Engineer: The target is a response regulator receiver domain from the Rhizobium/Agrobacterium group. The site spans a helical face and the neighboring strand.

Target: MENLKPCQKVLIVEDQYLIAMMIEDAVISAGFDVCGMAACRQDAVDLFDETDIALVDVNLRDSKTGPDIGAELAAAGKTVIFMTGNPE

Starting nanobody: EVQLQASGGGLVQPGGSLRLSCAASGIISKIKILSWYRQAPGKQREVVATISDDGDTEYQDSVEGRFTISRDMAKNTVYLQMNSLKPEDTAVYFCNARLGYSAADVYWGQGTQVTVSS

Here is the predicted structure of the unmutated complex.
Amino acid sequence: MENLKPCQKVLIVEDQYLIAMMIEDAVISAGFDVCGMAACRQDAVDLFDETDIALVDVNLRDSKTGPDIGAELAAAGKTVIFMTGNPE
Amino acid sequence: EVQLQASGGGLVQPGGSLRLSCAASGIISKIKILSWYRQAPGKQREVVATISDDGDTEYQDSVEGRFTISRDMAKNTVYLQMNSLKPEDTAVYFCNARLGYSAADVYWGQGTQVTVSS
């Protein structure tokens, strides 16, 4: 429906596949492209060059991994948005 | 390089059952995740169930306990057993394969229609 060109490419960092796919569907419906989904640091690093925006779940099974991935993406000049179920 | 052929849809009464099949061909040894999605008229496409290459399964809340995703490695086929069907399950169902985490490695099958109506 929306044709936003050039589209921003979104990386989804989430280790629960169903949740990642639900986020992917929402991102596409909002008019963005998804460059991929990463469940761990190495998969995320492999996609950095294709990424404009990263949606990073802070509630990964290893709670240290999300913030570390976010910091690396930010150091690479990417926009990072953290996803959390914690309202505070 | 993965081809997916979904089948098994049909018309069924509420409370009934259907089993969807999705046959995969091509470079299937690299498939990491197989999934079923559905799209009801006027609604967004939504993921229903996933099965990973290590056999781990996940389900959307609305179908958990009623639907079972499974895989036959010998036939390279993924199934969706749908029990206790409700009118709200009416949709076109699609299978999906992911060979890795890049969006370039995602493949879709053609849809199969499931209609639940009395």

Analyst: Every structure and outcome here is computed, not measured. Numbering runs sequentially along each chain. Mutations are always in the binder, and the partners they touch belong to the target.

Engineer: The first step is T50Y+S52F+S102N. In CDR2, Thr50 rests on target Met21 and Ser52 on Tyr17; CDR3's Ser102 grazes Cys35, Gly36, Leu47 and Glu50. Is this predicted to be a better or worse binder?

Analyst: Far worse, by prediction. No reliable pose emerges. Two new rings may crowd the target helix, but the mutations can't be separated.

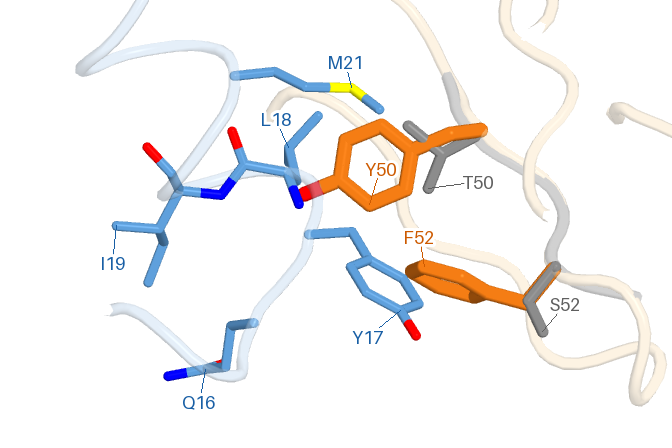
T50Y and S52F overlaid on the earlier pose near target Tyr17, Leu18 and Met21, with old side chains gray, new ones orange and target residues blue. Each close-up shows one of several predicted models, with close polar atoms joined by dashes; the discussion ignores those that don't recur across predictions.

Engineer: Does S35P+T50I qualify as an improvement? CDR1's Ser35 skims target Met21, which Thr50 also contacts.

Analyst: It doesn't; predicted binding is flat. Pro35 settles against Met21, and Ile50 covers Tyr17, Leu18 and Met21, yet the added nonpolar contact brings no net gain.

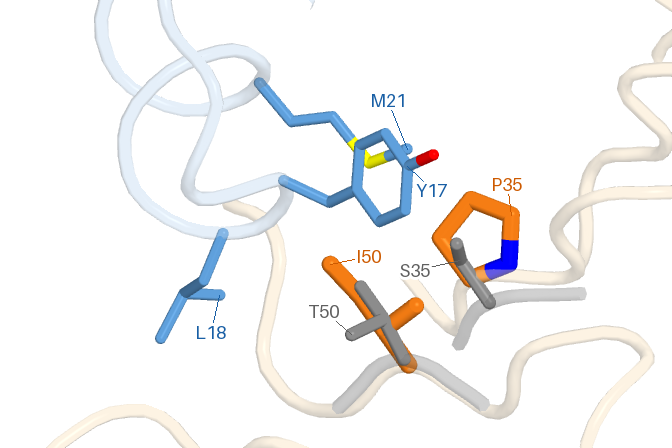
S35P and T50I beside target Tyr17, Leu18 and Met21.

Engineer: How would you describe the impact of S35K+E58L+R98Y? Ser35 borders target Met21. CDR2's Glu58 hydrogen-bonds to the backbone of Tyr17 and Leu18, while CDR3's Arg98 pairs with Glu24 and lies against Met21 and Met37.

Analyst: Strongly negative, most likely, with no dependable pose. Leucine can't make those hydrogen bonds, nor tyrosine the salt bridge, and either loss could matter.

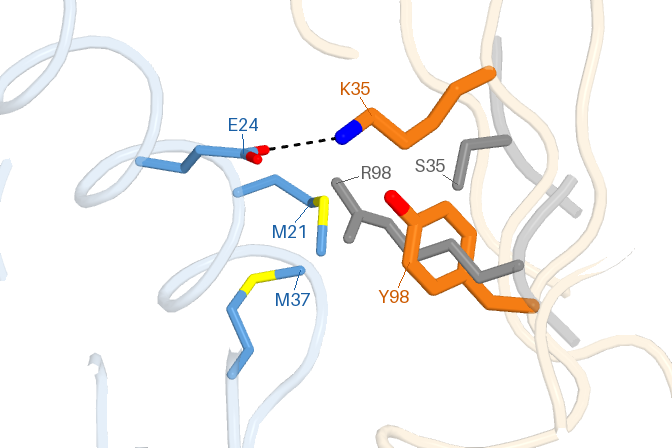
R98Y and S35K near target Met21, Glu24 and Met37.

Engineer: Tell me whether E58Y+Y101S affects predicted binding. Glu58 holds the target's backbone at Tyr17 and Leu18; CDR3's Tyr101 touches Asp43 and bonds backbone to backbone with Met37.

Analyst: It doesn't appear to in the prediction. Tyr58 leans on Tyr17 and Leu18 instead. Ser101 keeps the backbone bond and adds hydrogen bonds to Met37 and Asp43. Neither original side chain seems indispensable.

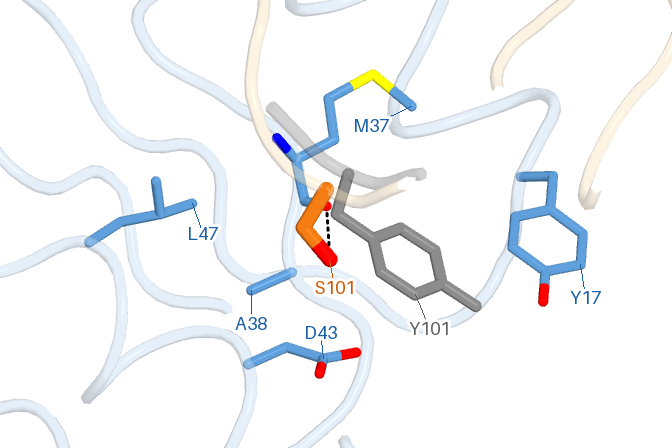
Y101S beside target Met37 and Asp43.

Engineer: Is R98K+Y101R+S102V predicted to bind better or worse than the best design so far? Arg98 pairs with target Glu24, Tyr101 bonds to Met37, and Ser102 sits loosely by Cys35.

Analyst: Worse, in the model, and the pose is uncertain. Lysine keeps the charge but lacks arginine's broad, flat tip, which may matter, though the other mutations could be responsible.

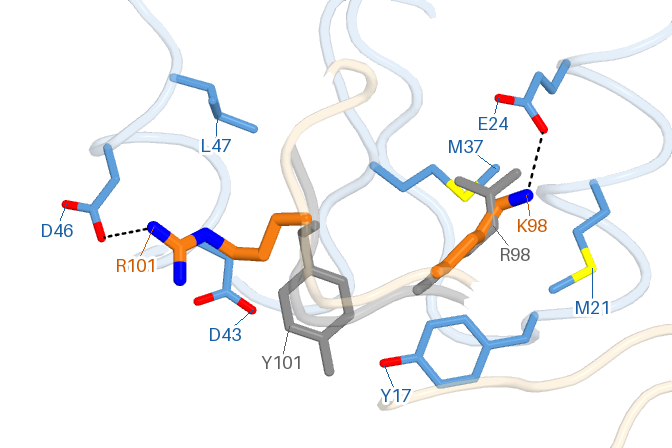
Y101R and R98K near target Glu24, Met37 and Asp43.

Engineer: Is R98A+S102T expected to make a better or worse binder? It replaces target Glu24's partner and the serine brushing Gly36.

Analyst: A much worse one, computationally, without a trustworthy pose. Alanine gives up both the salt bridge and the reach to the methionines, plausibly a bigger change than threonine's extra methyl.

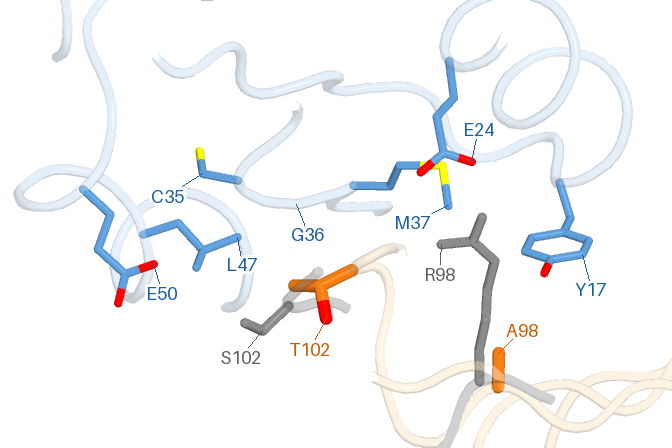
S102T and R98A near target Glu24, Gly36 and Met37.

Engineer: Does I33V+Y101W count as an improvement? CDR1's Ile33 contacts target Tyr17 and Met21; Tyr101 contacts Met37 and Asp43.

Analyst: It does; predicted binding goes up, making this the best design so far. Val33 keeps both contacts. Trp101 retains the backbone bond, hydrogen-bonds to Asp43 and spreads across Tyr17, Met37 and Asp43. That coverage may help, though valine could contribute too.

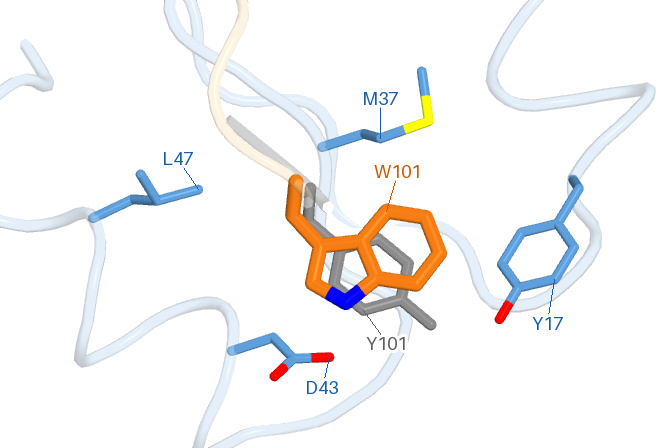
Y101W beside target Tyr17, Met37 and Asp43.

Engineer: What is the impact of Y59R+R98P? CDR2's Tyr59 hardly reaches target Leu18, and Arg98 bridges to Glu24.

Analyst: Heavily negative, most likely; the model finds no convincing pose. Proline removes the charge and constrains the backbone, which could misshape CDR3.

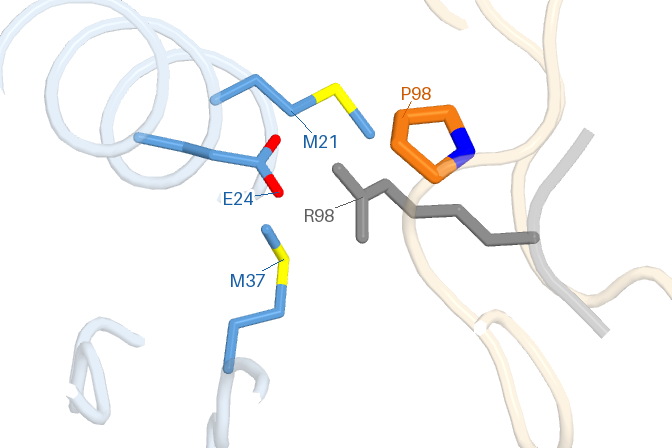
R98P overlaid on the earlier pose near target Met21, Glu24 and Met37.

Engineer: Does S52A+W101A affect computed binding? Ser52 touches target Tyr17, and Trp101 spans Tyr17, Met37 and Asp43.

Analyst: It seems to: predicted binding improves, and both mutations carry forward. Ala52 stays on Tyr17, Ala101 keeps the Met37 backbone bond and touches Asp43, and binder Ser35 now meets Met21. So the large ring appears unnecessary. The contacts don't clearly explain the gain.

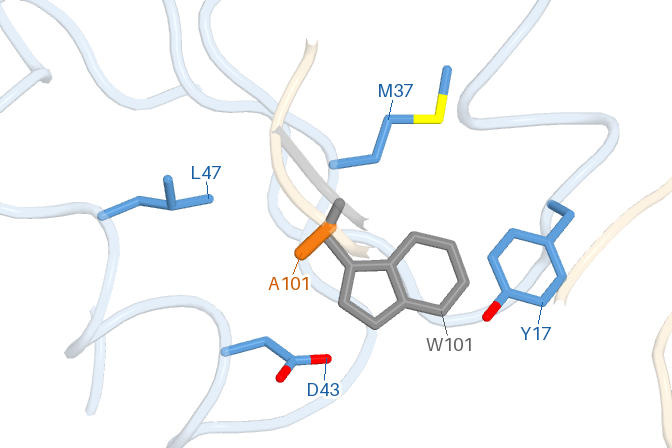
W101A near target Tyr17, Met37 and Asp43.

Engineer: Is V33I+S102K+A103F expected to bind better or worse? Val33 contacts target Tyr17 and Met21, Ser102 grazes Leu47, and CDR3's Ala103 bonds backbone to backbone with Cys35.

Analyst: Worse than the best design so far, by prediction. Ile33 keeps its partners, Lys102 lies on Leu47, and Phe103 adds Glu24, Ile28 and Val34 while holding the backbone bond. Despite the extra contact, bulk may fit poorly along this strand.

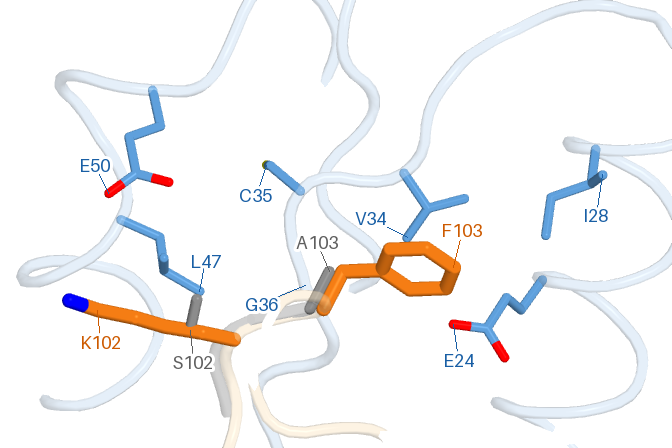
A103F and S102K near target Ile28, Val34, Cys35 and Leu47.

Engineer: Is E58L+Y59F+R98F predicted to be a better or worse binder? Glu58 bonds to the target backbone at Tyr17 and Leu18, Tyr59 skims Leu18, and Arg98 engages Glu24 and Met37.

Analyst: Far worse, as modeled, with no settled pose. Glu58 was replaceable earlier, so suspicion falls mainly on leaving Glu24 without its arginine.

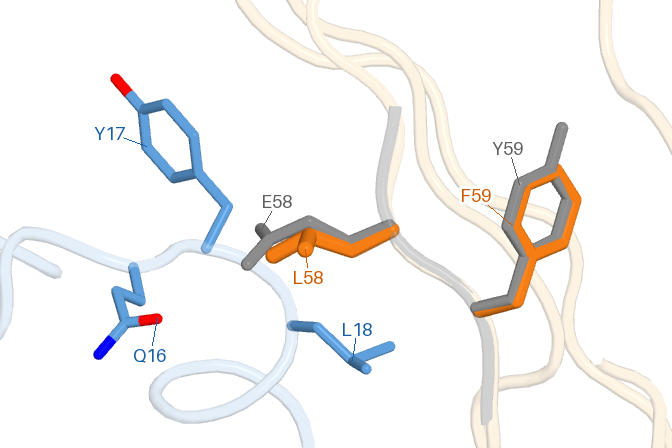
E58L and Y59F overlaid on the earlier pose near target Gln16, Tyr17 and Leu18.

Engineer: Does T50F+Y59D+A104R qualify as an improvement? Thr50 touches target Leu18 and Met21, Tyr59 brushes Leu18, and CDR3's Ala104 has no lasting contact.

Analyst: It qualifies; predicted binding goes up, and this becomes the best design so far. Phe50 covers Tyr17, Leu18 and Met21, Arg104 forms a salt bridge with Glu50, and Asp59 stays peripheral. In the binder's framework, Tyr37 gains Asp25 and Arg45 gains Glu24, while binder Val33, Ser35 and Tyr37 leave Met21. A ring on the nonpolar patch and a new charge pair are both plausible causes.

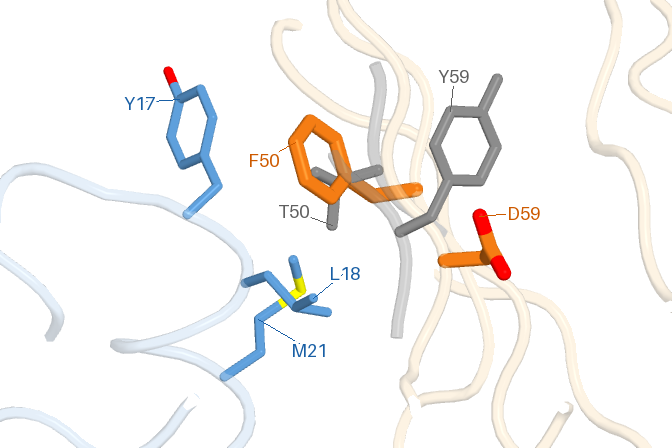
T50F and Y59D near target Tyr17, Leu18 and Met21.

Engineer: How would you describe S35L+F50Y+S102R? Ser35 is just off target Met21, Phe50 covers Tyr17, Leu18 and Met21, and Ser102 skirts Cys35, Gly36 and Leu47.

Analyst: Sharply negative, most likely. Leu35 reaches Met21 as Tyr50 loses it. Arg102 pairs with Glu50, touches Leu47 and bonds to Asp46's backbone, but framework contacts with target Met22, Asp25 and Ser29 are lost. The larger side chains may shift the binder on the helix.

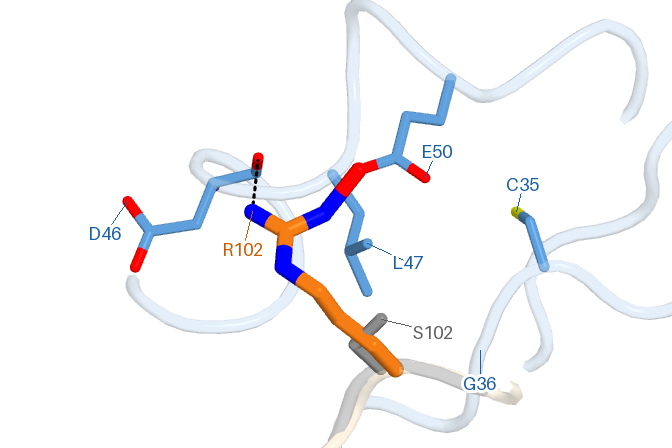
S102R near target Asp46, Leu47 and Glu50.

Engineer: Tell me whether V33E+A52F+A103M affects modeled binding. Val33 and Ala52 both touch target Tyr17, and Ala103 sits against Cys35.

Analyst: It seems to: predicted binding weakens greatly. Glu33 and Phe52 still touch Tyr17, and Met103 adds Glu24 and Val34. However, the framework loses contacts with target Leu18, Glu24 and Asp25. Added bulk, or another negative charge facing an acidic target, could be the cause.

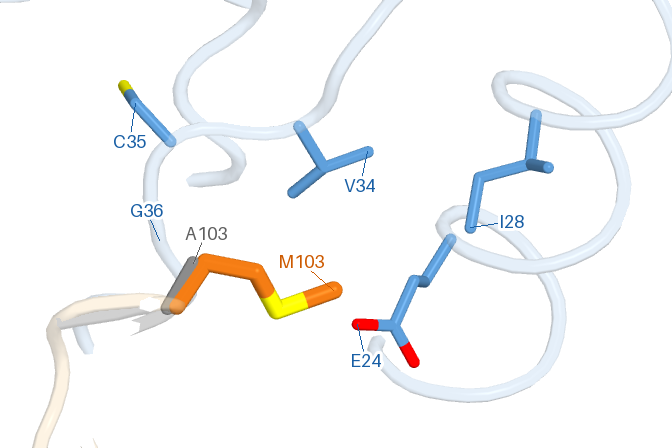
A103M near target Glu24, Val34 and Cys35.

Engineer: Is V33Y+R98I predicted to bind better or worse? Val33 rests on target Tyr17, and Arg98 on Met37 while pairing with Glu24.

Analyst: Far worse than the best design so far, in the prediction, and no clear pose forms. Isoleucine can't pair with Glu24, and tyrosine may add crowding.

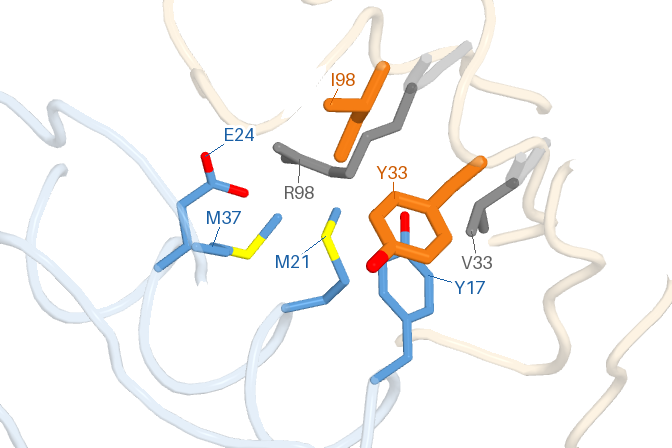
R98I and V33Y near target Tyr17, Glu24 and Met37.

Engineer: Is V33I+A52M expected to make a better or worse binder? Both current residues contact target Tyr17.

Analyst: Neither; predicted binding stays comparable. Met52 remains on Tyr17 and Ile33 adds Met21, while binder Val47 loses Leu18 and Met22. Those changes may offset each other.

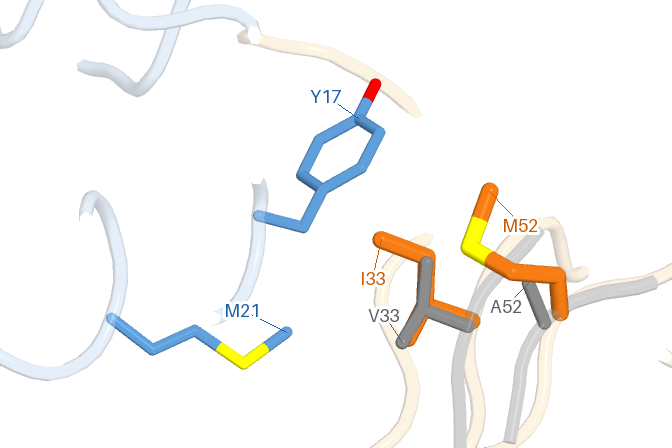
V33I and A52M beside target Tyr17 and Met21.

Engineer: Is F50Y+A101S an improvement? Phe50 lies over target Tyr17, Leu18 and Met21; Ala101 bonds to Met37 and touches Asp43.

Analyst: No; computed binding is flat. Tyr50 keeps those partners, so tyrosine alone is unlikely to explain the earlier losses. Ser101 adds hydrogen bonds to Met37 and Asp43, which perhaps merely replace bonds to water.

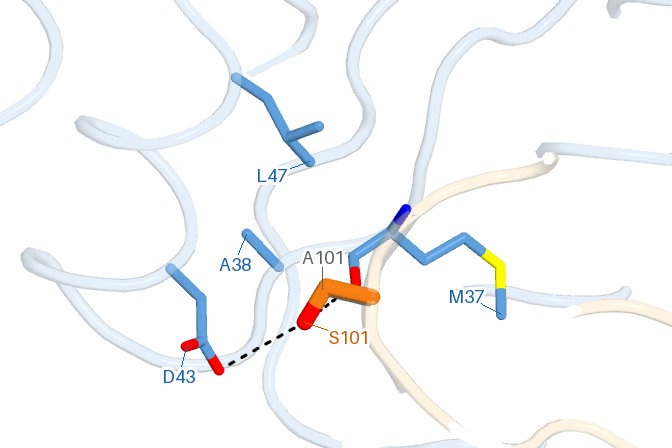
A101S beside target Met37 and Asp43.

Engineer: What is the impact of S35D+R98W+A103I? Ser35 borders target Met21, Arg98 pairs with Glu24, and Ala103 bonds to Cys35.

Analyst: Very negative, most likely, and the binder docks differently. Asp35 pairs with target Arg61, Trp98 moves to Glu14 through Tyr17 and Ala20, and Ile103 meets Tyr17, Met21, Glu24 and Met37. These contacts apparently can't replace the original salt bridge and strand pairing.

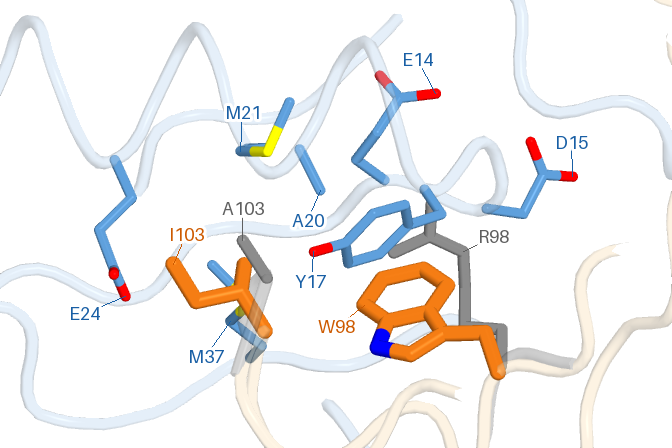
R98W and A103I near target Glu14, Tyr17, Met21 and Glu24, with the old binder overlaid on the new pose.

Engineer: Does F50T+A101N affect computed binding? Phe50 covers target Tyr17, Leu18 and Met21, and Ala101 contacts Met37 and Asp43.

Analyst: It seems to: predicted binding weakens. Asn101 keeps the backbone bond and hydrogen-bonds to Asp43, but Thr50 misses Tyr17. Binder Tyr37 loses Asp25 and binder Arg45 loses Glu24, contacts that arrived with Phe50. That suggests the ring helps seat the framework, though asparagine may share the cost.

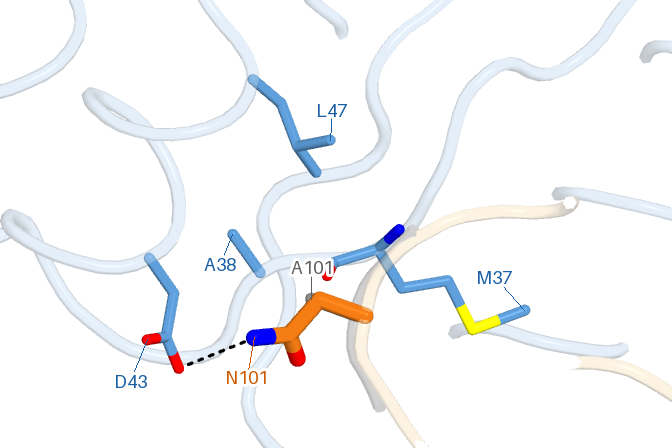
A101N beside target Met37 and Asp43.

Engineer: Which design is best overall?

Analyst: The one carrying I33V+T50F+S52A+Y59D+Y101A+A104R. It is predicted to bind far better than the start, with moderate confidence in the interface.

Final sequence: EVQLQASGGGLVQPGGSLRLSCAASGIISKIKVLSWYRQAPGKQREVVAFIADDGDTEDQDSVEGRFTISRDMAKNTVYLQMNSLKPEDTAVYFCNARLGASARDVYWGQGTQVTVSS

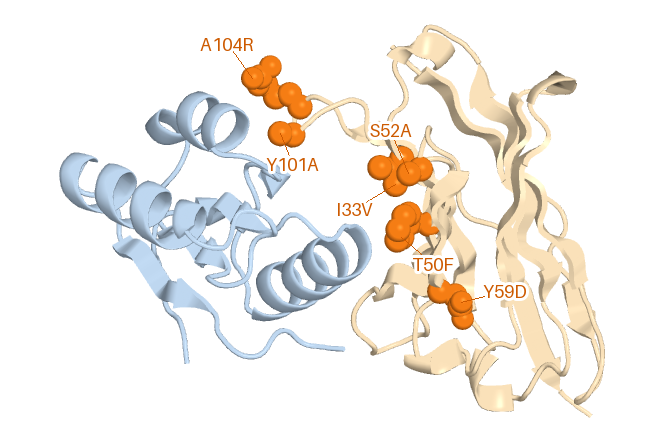
The final complex, with the target pale blue, the binder pale orange and side chains that differ from the start as orange spheres.

Engineer: What does this target want from a binder?

Analyst: The predictions favor positive charges facing its acidic residues: binder Arg98 and Arg45 at target Glu24, Arg45 also at Asp25, and Arg104 at Glu50. Every variant replacing Arg98 fares worse, although it never changes alone.

They also favor an aromatic ring at binder position 50 over target Tyr17, Leu18 and Met21, supported by binder Val47, with modest nonpolar side chains at 33 and 52. Binder positions 101 and 103 grip target Met37 and Cys35 through the backbone, and alanine suffices at both.

They disfavor combinations that remove Arg98, enlarge Ser102 or Ala103, or put phenylalanine at 52. Extra contacts often bring no predicted gain, especially when the framework loses some of its hold on the helix.